Side-chain swaps in a minibinder against ketosteroid isomerase

The target is a ketosteroid isomerase from Bacteroidota, or possibly one domain of it. Its binding site is mostly strands and loops, with hydrophobic side chains, a pair of glycines and several acidic residues.

Target sequence: MENQIHNLIKKAYLAFNSRDISTALSTFHENVEWPKAFEGGYVNGHKEIREYWTRQWTEINAIVEPISIIEISKQKYEVKLHQLVKDLQGEILFDGIIKHIFTVKDNLLSRMDIELD

Starting binder, 82 residues: ESRRERDRRAEARLVRFLLFFVKLNPDGEYFEWLKKLVFAFARQFPPRVVDAAIESFKREVEARGIPLSEARAVFRVLEEYQ

Computed backbone of the complex, before any changes:
Amino acid sequence: MENQIHNLIKKAYLAFNSRDISTALSTFHENVEWPKAFEGGYVNGHKEIREYWTRQWTEINAIVEPISIIEISKQKYEVKLHQLVKDLQGEILFDGIIKHIFTVKDNLLSRMDIELD
Amino acid sequence: ESRRERDRRAEARLVRFLLFFVKLNPDGEYFEWLKKLVFAFARQFPPRVVDAAIESFKREVEARGIPLSEARAVFRVLEEYQ
């Protein structure tokens, strides 16, 4: 039960880190809402996420490593993670601990929100 | 590694971070998000490093010929941070 959504979240992060967009999208609801981490605002649905991530990877390389995953309320999960972002020359742009809040719908990830601190 | 060396590397990292956000040119709708990001990152450094990075950032903006309009949002955030 708790392992099912935990595994879904881990799968999404592993897929993102390997740039396996199709696998990452398989963990997302068709109406998923996803934030543009450095730009602000959200993209919606699988097509917009694919376009946004493809564009983002022309600017940066990012790795996200979950530290803990906790169900904080019904259908909501808090992930504490280490995020490392480098430019294409390999210089560090961001290296820190942040939180992701996942909303679940129909046993799929339907929204992510970034919490700083 | 000495404190001076760590400070110089940290300063360079913060300057690169600030220059990255100049590129994004956020509008007023997302200014508060930019501020949250910059504050969260800057808080990880000693005040002496942040002060140095702000001065280095100003010099880099001038040296690169970056129009002030493109750096305005980041400068506003830094003014609020200090």
């Amino acid at each position: 039960m708790e392992n099912q959504i935990h595994n879904l979240i881990k799968k999404a992060y592993l897929a993102f880190n390997s740039r396996d967009i199709s696998t990452a999208l398989s963990t997302f609801h068709e109406n998923v809402e996803w934030p543009k981490a450095f730009e602000g605002g959200y993209v919606n649905g699988h097509k917009e996420i694919r376009e946004y991530w493809t564009r983002q990877w022309t600017e940066i390389n990012a790795i996200v490593e979950p530290i803990s995953i906790i169900e904080i309320s019904k259908q909501k999960y808090e992930v504490k993670l280490h995020q490392l972002v480098k430019d294409l020359q390999g210089e560090i742009l961001f290296d820190g601990i942040i939180k992701h809040i996942f909303t679940v719908k129909d046993n799929l990830l339907s929204r992510m929100d970034i919490e700083l601190d | 590694e000495s404190r001076r060396e760590r400070d110089r590397r940290a300063e360079a990292r913060l300057v690169r971070f600030l220059l990255f956000f100049v590129k994004l040119n956020p509008d007023g709708e997302y200014f508060e998000w930019l501020k949250k990001l910059v504050f969260a990152f800057a808080r990880q450094f000693p005040p002496r490093v942040v002060d140095a990075a702000i001065e280095s950032f100003k010099r880099e903006v001038e040296a690169r010929g970056i129009p002030l309009s493109e750096a305005r949002a980041v400068f506003r955030v830094l003014e609020e941070y200090q």

The binder meets this site with its first two helices and the loop between them. All structures and binding effects here are predicted by computation, and none is measured. Swaps always refer to the binder. Each mutant is built on and compared with the current lead, initially the starting binder.

1. Problem: In helix 1, Arg13 rests on target Ile92 and Arg16 forms a salt bridge with target Glu91. What happens to binding with p.Arg13Val and p.Arg16Pro? Solution: Predicted binding falls sharply, and the mutant is dropped. It cannot be placed reliably on the target. Proline cannot keep the salt bridge and probably disturbs the helix, though neither swap is tested alone.

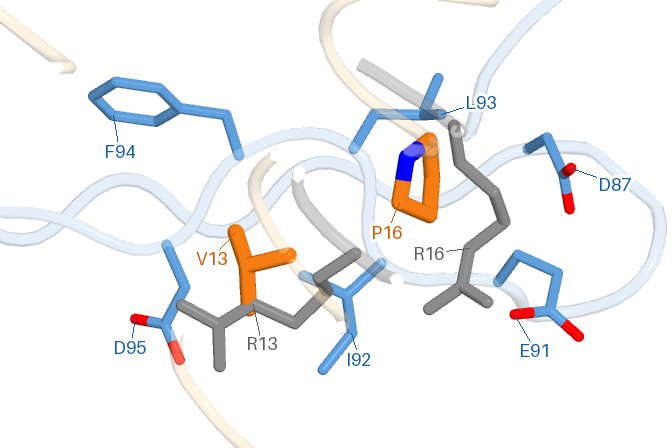
p.Arg13Val and p.Arg16Pro near target Glu91 and Ile92, with old side chains gray, new ones orange and target residues blue. Dashes in these pictures mark polar contacts in a single prediction; the text follows the consensus of the predictions, so the two can differ.

2. Problem: Do p.Arg13Glu and p.Arg16Phe, at those same contacts with target Ile92 and Glu91, leave binding unchanged? Solution: No, computed binding drops steeply, and the current lead stays. Again no trustworthy pose emerges. Losing both positive charges beside an acidic patch may be responsible, but the swaps' effects cannot be separated here.

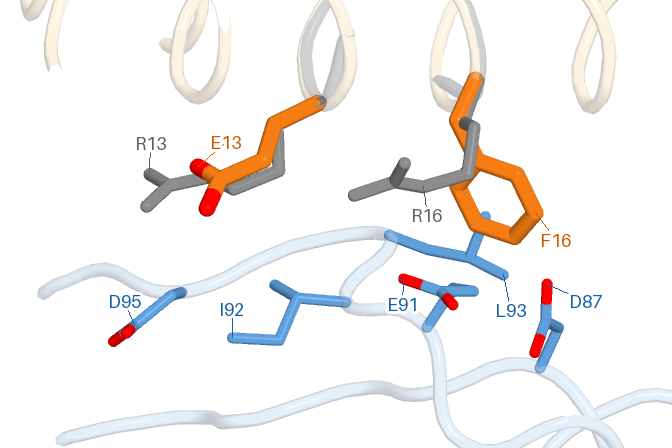
p.Arg13Glu and p.Arg16Phe, laid onto the earlier design's pose, near target Glu91 and Ile92.

3. Problem: Lys23 in helix 1 pairs with target Glu59, while Lys36 in helix 2 grazes target Leu116. Do p.Lys23Tyr and p.Lys36Asp leave the target bound more firmly? Solution: No, far less firmly in the model, so neither is kept. Tyr23 hydrogen-bonds to Glu59 and Asp36 lies against Leu116, but binder Tyr30 leaves the target glycines and binder Trp33 leaves Leu116. The lost salt bridge and an acid against a hydrophobic residue could both contribute.

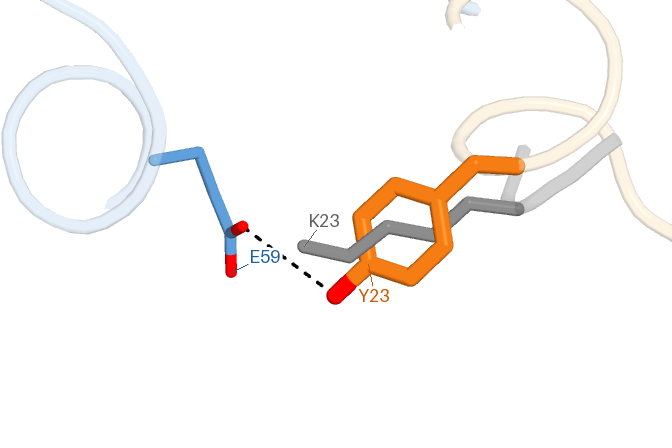
p.Lys23Tyr beside target Glu59.

4. Problem: Leu37 in helix 2 contacts target Phe38 and Leu116. What does p.Leu37Ala do to binding? Solution: Predicted binding stays about level, and leucine remains. Alanine only brushes Leu116, while binder Phe20 and Trp33 add contacts with target Glu59 and Ala37, respectively. Bulk here seems dispensable.

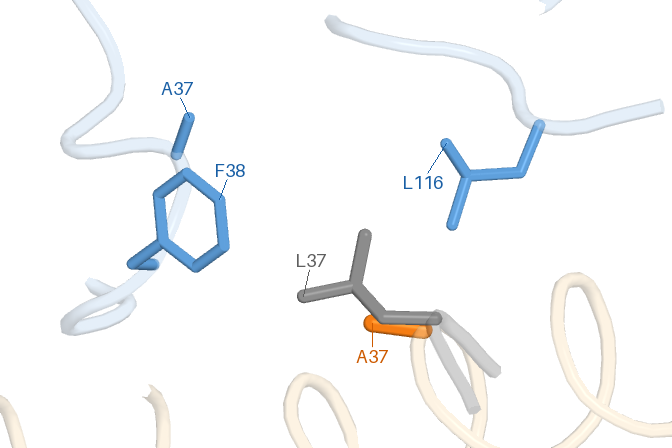
p.Leu37Ala near target Phe38 and Leu116.

5. Problem: Tyr30 in the binder's loop lies over target Gly40 and Gly41. Does p.Tyr30Thr leave binding unchanged? Solution: No, modelled binding goes down, so tyrosine stays. Threonine loses both glycines and merely skims target Glu39. Glycines leave their backbone exposed, and this short, branched side chain apparently fails to cover it.

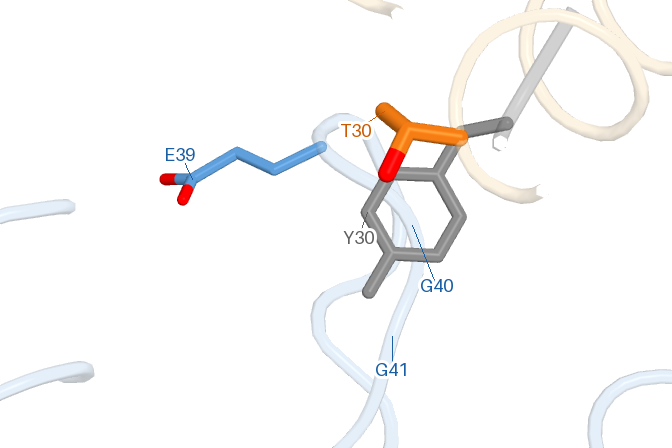
p.Tyr30Thr near target Glu39, Gly40 and Gly41.

6. Problem: Ala40 in helix 2 sits against target Leu116. Does p.Ala40Glu give a firmer hold than the current lead? Solution: No, the predicted hold is much weaker, and the swap is discarded. Without a dependable pose its contacts are unknown, but burying a charge beside leucine is probably costly.

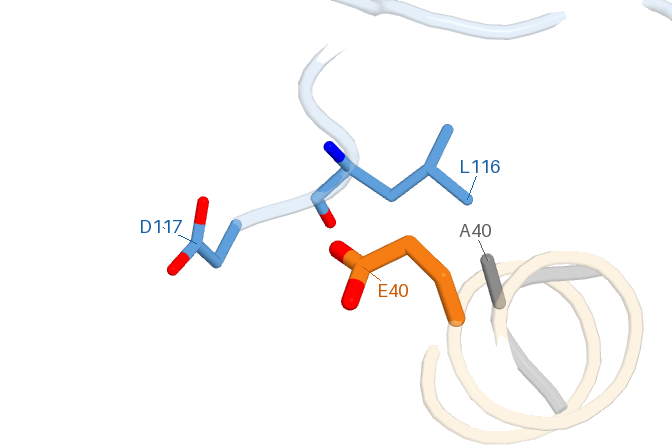
p.Ala40Glu near target Leu116 and Asp117.

7. Problem: Phe20 in helix 1 nestles among target Phe38, Ile60 and Leu93. What happens with p.Phe20Val? Solution: Computed binding decreases, and phenylalanine stays. Valine reaches only Leu93, the binder shifts, and its Arg16 and Lys23 lose their salt bridges, although its Arg13 gains one with target Glu91. The large ring likely seats the helix by spanning this hydrophobic patch.

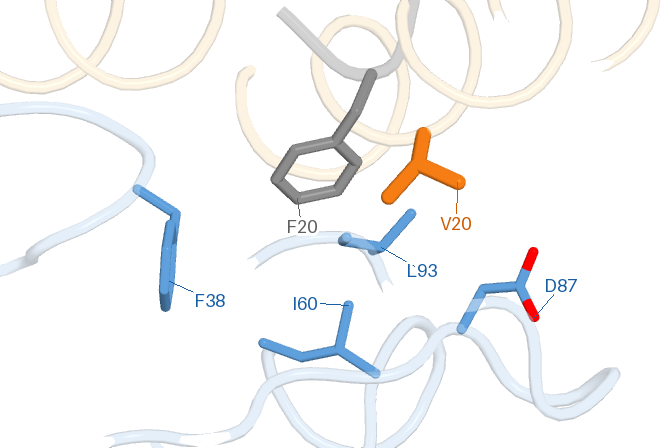
p.Phe20Val among target Phe38, Ile60 and Leu93.

8. Problem: With Phe20 on that patch and Tyr30 on the target glycines, do p.Phe20Tyr and p.Tyr30Thr leave binding unchanged? Solution: No, predicted binding declines, and the pair is dropped. Tyr20 keeps the old ring's partners, while Thr30 again leaves the glycines. Since p.Tyr30Thr also loses ground alone, it may account for the decline.

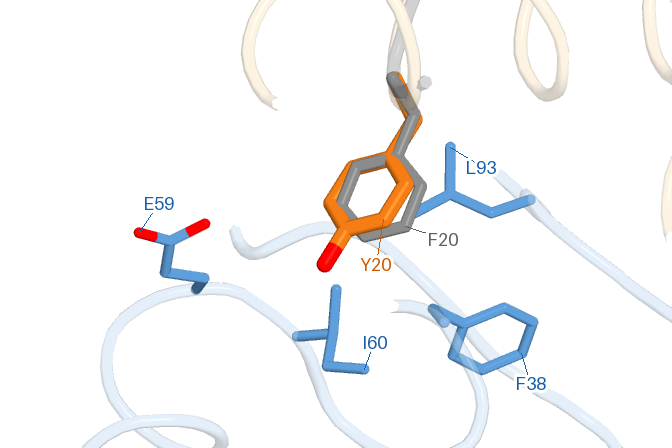
p.Phe20Tyr among target Phe38, Ile60 and Leu93.

9. Problem: In helix 2, Lys36 and Arg43 scarcely reach target Leu116 and Asp117, respectively. Do p.Lys36Met and p.Arg43Asn make the binder hold more firmly? Solution: No, about as firmly in the model, and the current lead stands. Met36 settles on Leu116 and Asn43 has no lasting contact. Binder Trp33 loses Leu116 while binder Asn25 bonds to target Phe38's backbone, so gains and losses may cancel.

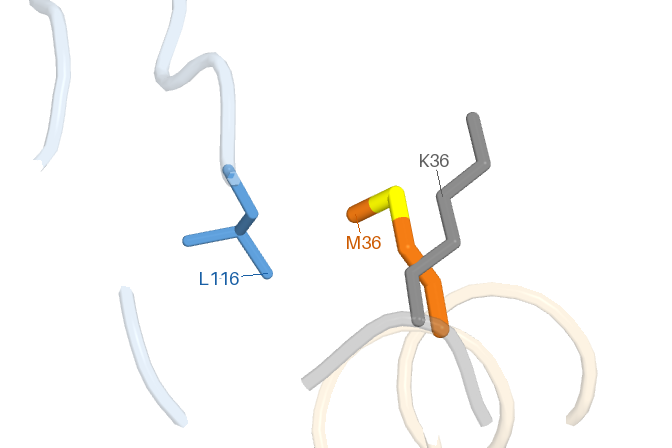
p.Lys36Met beside target Leu116.

10. Problem: Phe41 in helix 2 leans on target Phe94. What happens to binding with p.Phe41Tyr? Solution: Predicted binding increases, and this mutant becomes the current lead. Tyrosine keeps the ring contact and hydrogen-bonds to the backbone of target Leu93 and Asp95. Its hydroxyl probably helps by satisfying exposed polar groups along that strand.

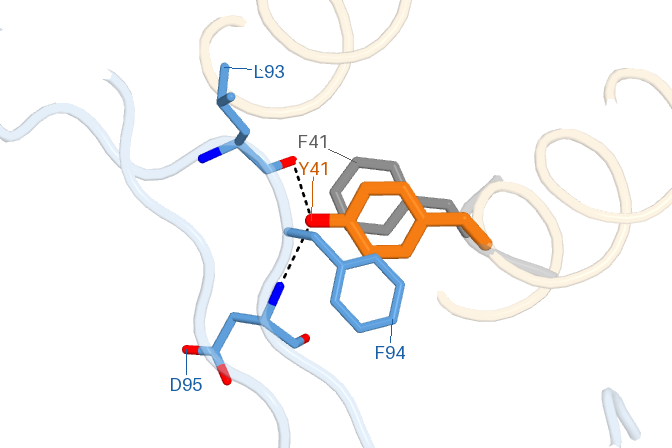
p.Phe41Tyr beside target Leu93, Phe94 and Asp95.

11. Problem: In the current lead, Arg43 forms a salt bridge with target Asp117. Does p.Arg43Phe leave binding unchanged? Solution: Yes, computed binding is essentially the same, and the swap is not kept. Phenylalanine finds no steady partner, suggesting that this salt bridge adds little.

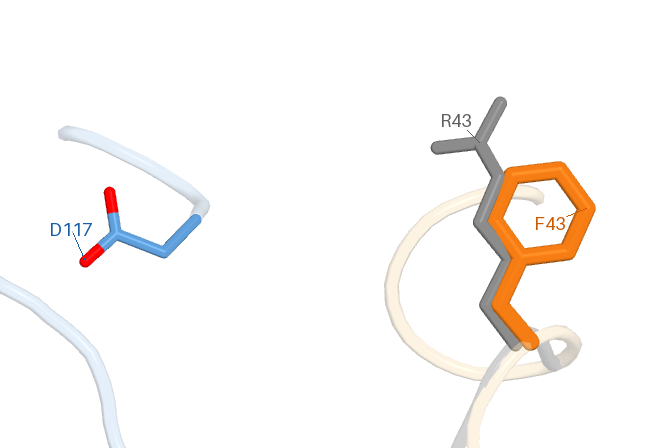
p.Arg43Phe near target Asp117.

12. Problem: Ala40 still touches target Leu116. Does p.Ala40Phe leave the target bound more firmly? Solution: Yes, more firmly by prediction, and Phe40 joins Tyr41 in the current lead. The ring reaches target Phe94 and Ile98 as well as Leu116. Filling this hydrophobic space, which would suit glutamate poorly, seems to outweigh the loss of Tyr41's bond to target Asp95.

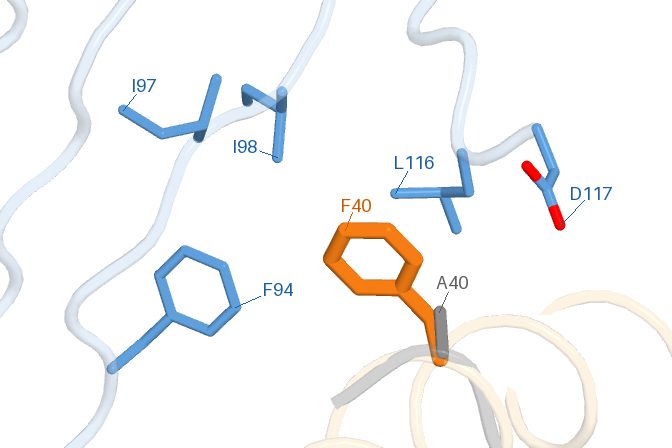
p.Ala40Phe among target Phe94, Ile98 and Leu116.

13. Problem: Tyr30 covers target Gly40 and Gly41. What does p.Tyr30Asn do to binding? Solution: Modelled binding roughly stays put, and tyrosine is retained. Asparagine keeps the Gly40 contact that threonine loses, so reaching this glycine may matter more than having a ring.

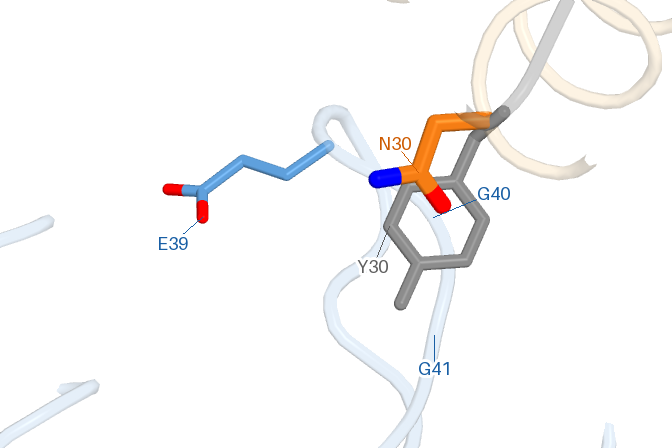
p.Tyr30Asn near target Gly40 and Gly41.

14. Problem: Leu37 rests against target Phe38 and Leu116. Does p.Leu37Pro leave binding unchanged? Solution: No, predicted binding plunges, and the mutant is set aside. Proline keeps only Leu116, binder Tyr30 leaves the glycines, and binder Trp33 loses its hydrogen bond to target Ala37. Because alanine is tolerated here, distortion of helix 2 is a likelier cause than lost bulk.

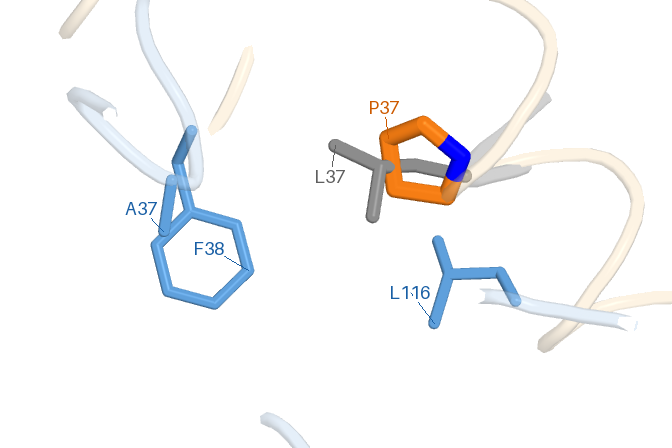
p.Leu37Pro near target Ala37, Phe38 and Leu116.

15. Problem: Arg16 now bonds to the backbone of target Ile92 besides pairing with target Glu91. Does p.Arg16Ile give a firmer hold? Solution: No, the computed hold is weaker, and arginine stays. Isoleucine still touches Glu91 but makes neither polar interaction, which probably explains the loss.

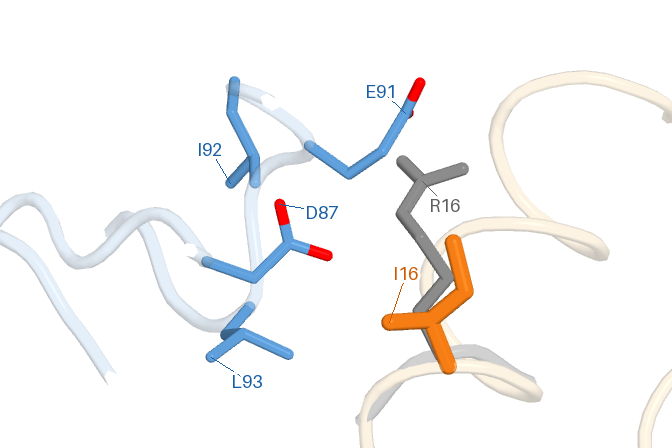
p.Arg16Ile near target Glu91 and Ile92.

16. Problem: Trp33 in helix 2 hydrogen-bonds to target Ala37's backbone and contacts target Gly40, Ile114 and Leu116. What happens with p.Trp33Val? Solution: Predicted binding decreases greatly, and tryptophan stays. Valine only grazes Ala37 and Gly40. It appears too small for the space, and its side chain cannot donate a hydrogen bond.

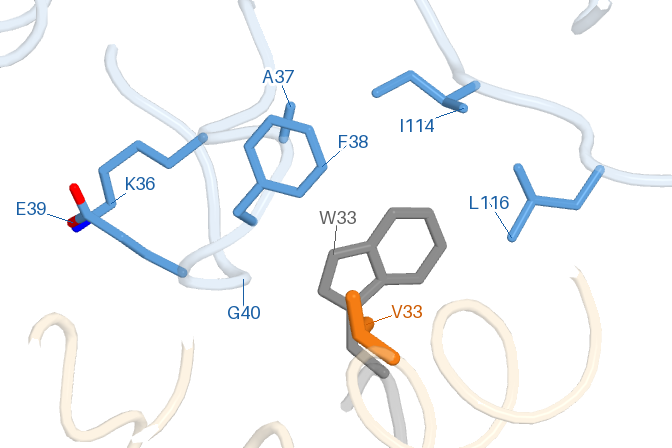
p.Trp33Val near target Ala37, Gly40, Ile114 and Leu116.

17. Problem: Does p.Trp33Leu, replacing that same tryptophan between target Ala37 and Leu116, leave binding unchanged? Solution: No, modelled binding goes far down, and the current lead holds. Leucine makes only glancing contact with target Lys36, Ala37, Glu39 and Gly40. Hydrophobicity alone seems no substitute for the broad indole ring and its NH.

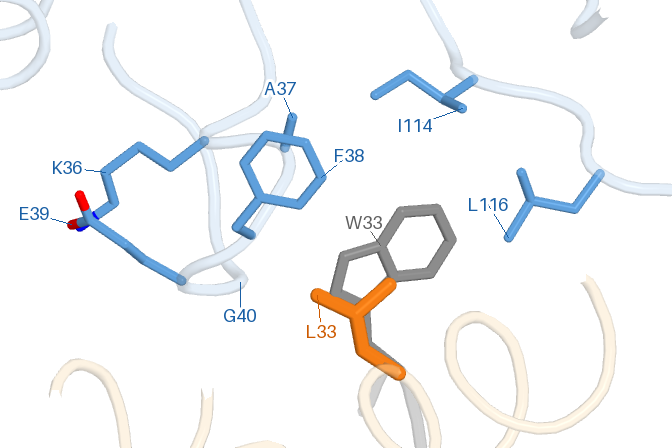
p.Trp33Leu near target Lys36, Ala37, Glu39 and Gly40.

18. Problem: In helix 1, Arg13 touches target Ile92 and Phe21 touches target Phe38. Do p.Arg13Glu and p.Phe21Met leave the target bound more firmly? Solution: Yes, more firmly in the prediction, and both are kept. Each new side chain retains the old partner. Elsewhere, binder Asn25 bonds to target Phe38's backbone and binder Tyr41 regains its bond to target Asp95. A subtle repositioning may help, but the local contacts do not explain the gain, and neither swap can take sole credit.

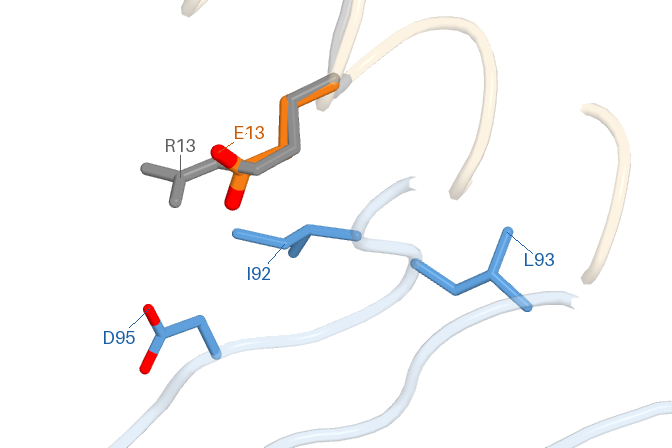
p.Arg13Glu near target Ile92, Leu93 and Asp95.

The best design overall carries p.Arg13Glu, p.Phe21Met, p.Ala40Phe and p.Phe41Tyr. It is predicted to bind far better than the starting binder, with a confidently modelled interface.

Final sequence: ESRRERDRRAEAELVRFLLFMVKLNPDGEYFEWLKKLVFFYARQFPPRVVDAAIESFKREVEARGIPLSEARAVFRVLEEYQ

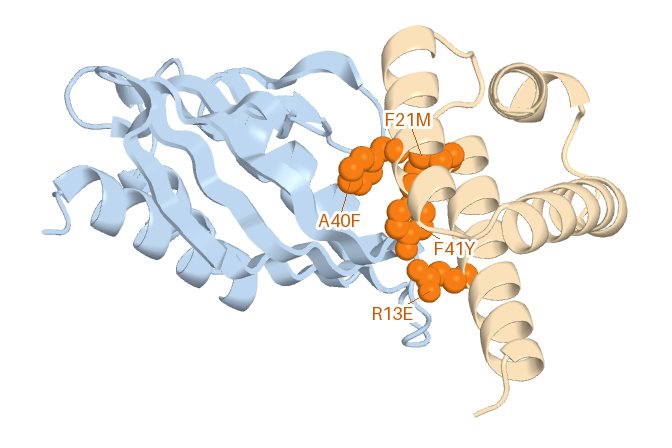
The final complex, with the target pale blue, the binder pale orange and side chains that differ from the start as orange spheres.

Against this target, the predictions favor large rings supported by hydrogen bonds to the target's backbone. In helix 2, that means Trp33 bonding to target Ala37, Phe40 among target Phe94, Ile98 and Leu116, and Tyr41 offering its hydroxyl to the strand at target Asp95. In helix 1, they favor an aromatic residue at position 20, Arg16 beside target Glu91 and, as a pair, Glu13 and Met21. The evidence for Lys23 beside target Glu59 is less direct. Binder position 30 does best when it reaches target Gly40, as tyrosine and asparagine do, while position 37 tolerates alanine and position 43 seems permissive. The predictions argue against proline in the contacting helices, glutamate at binder position 40, threonine at 30, and smaller aliphatic side chains at 16, 20 or 33.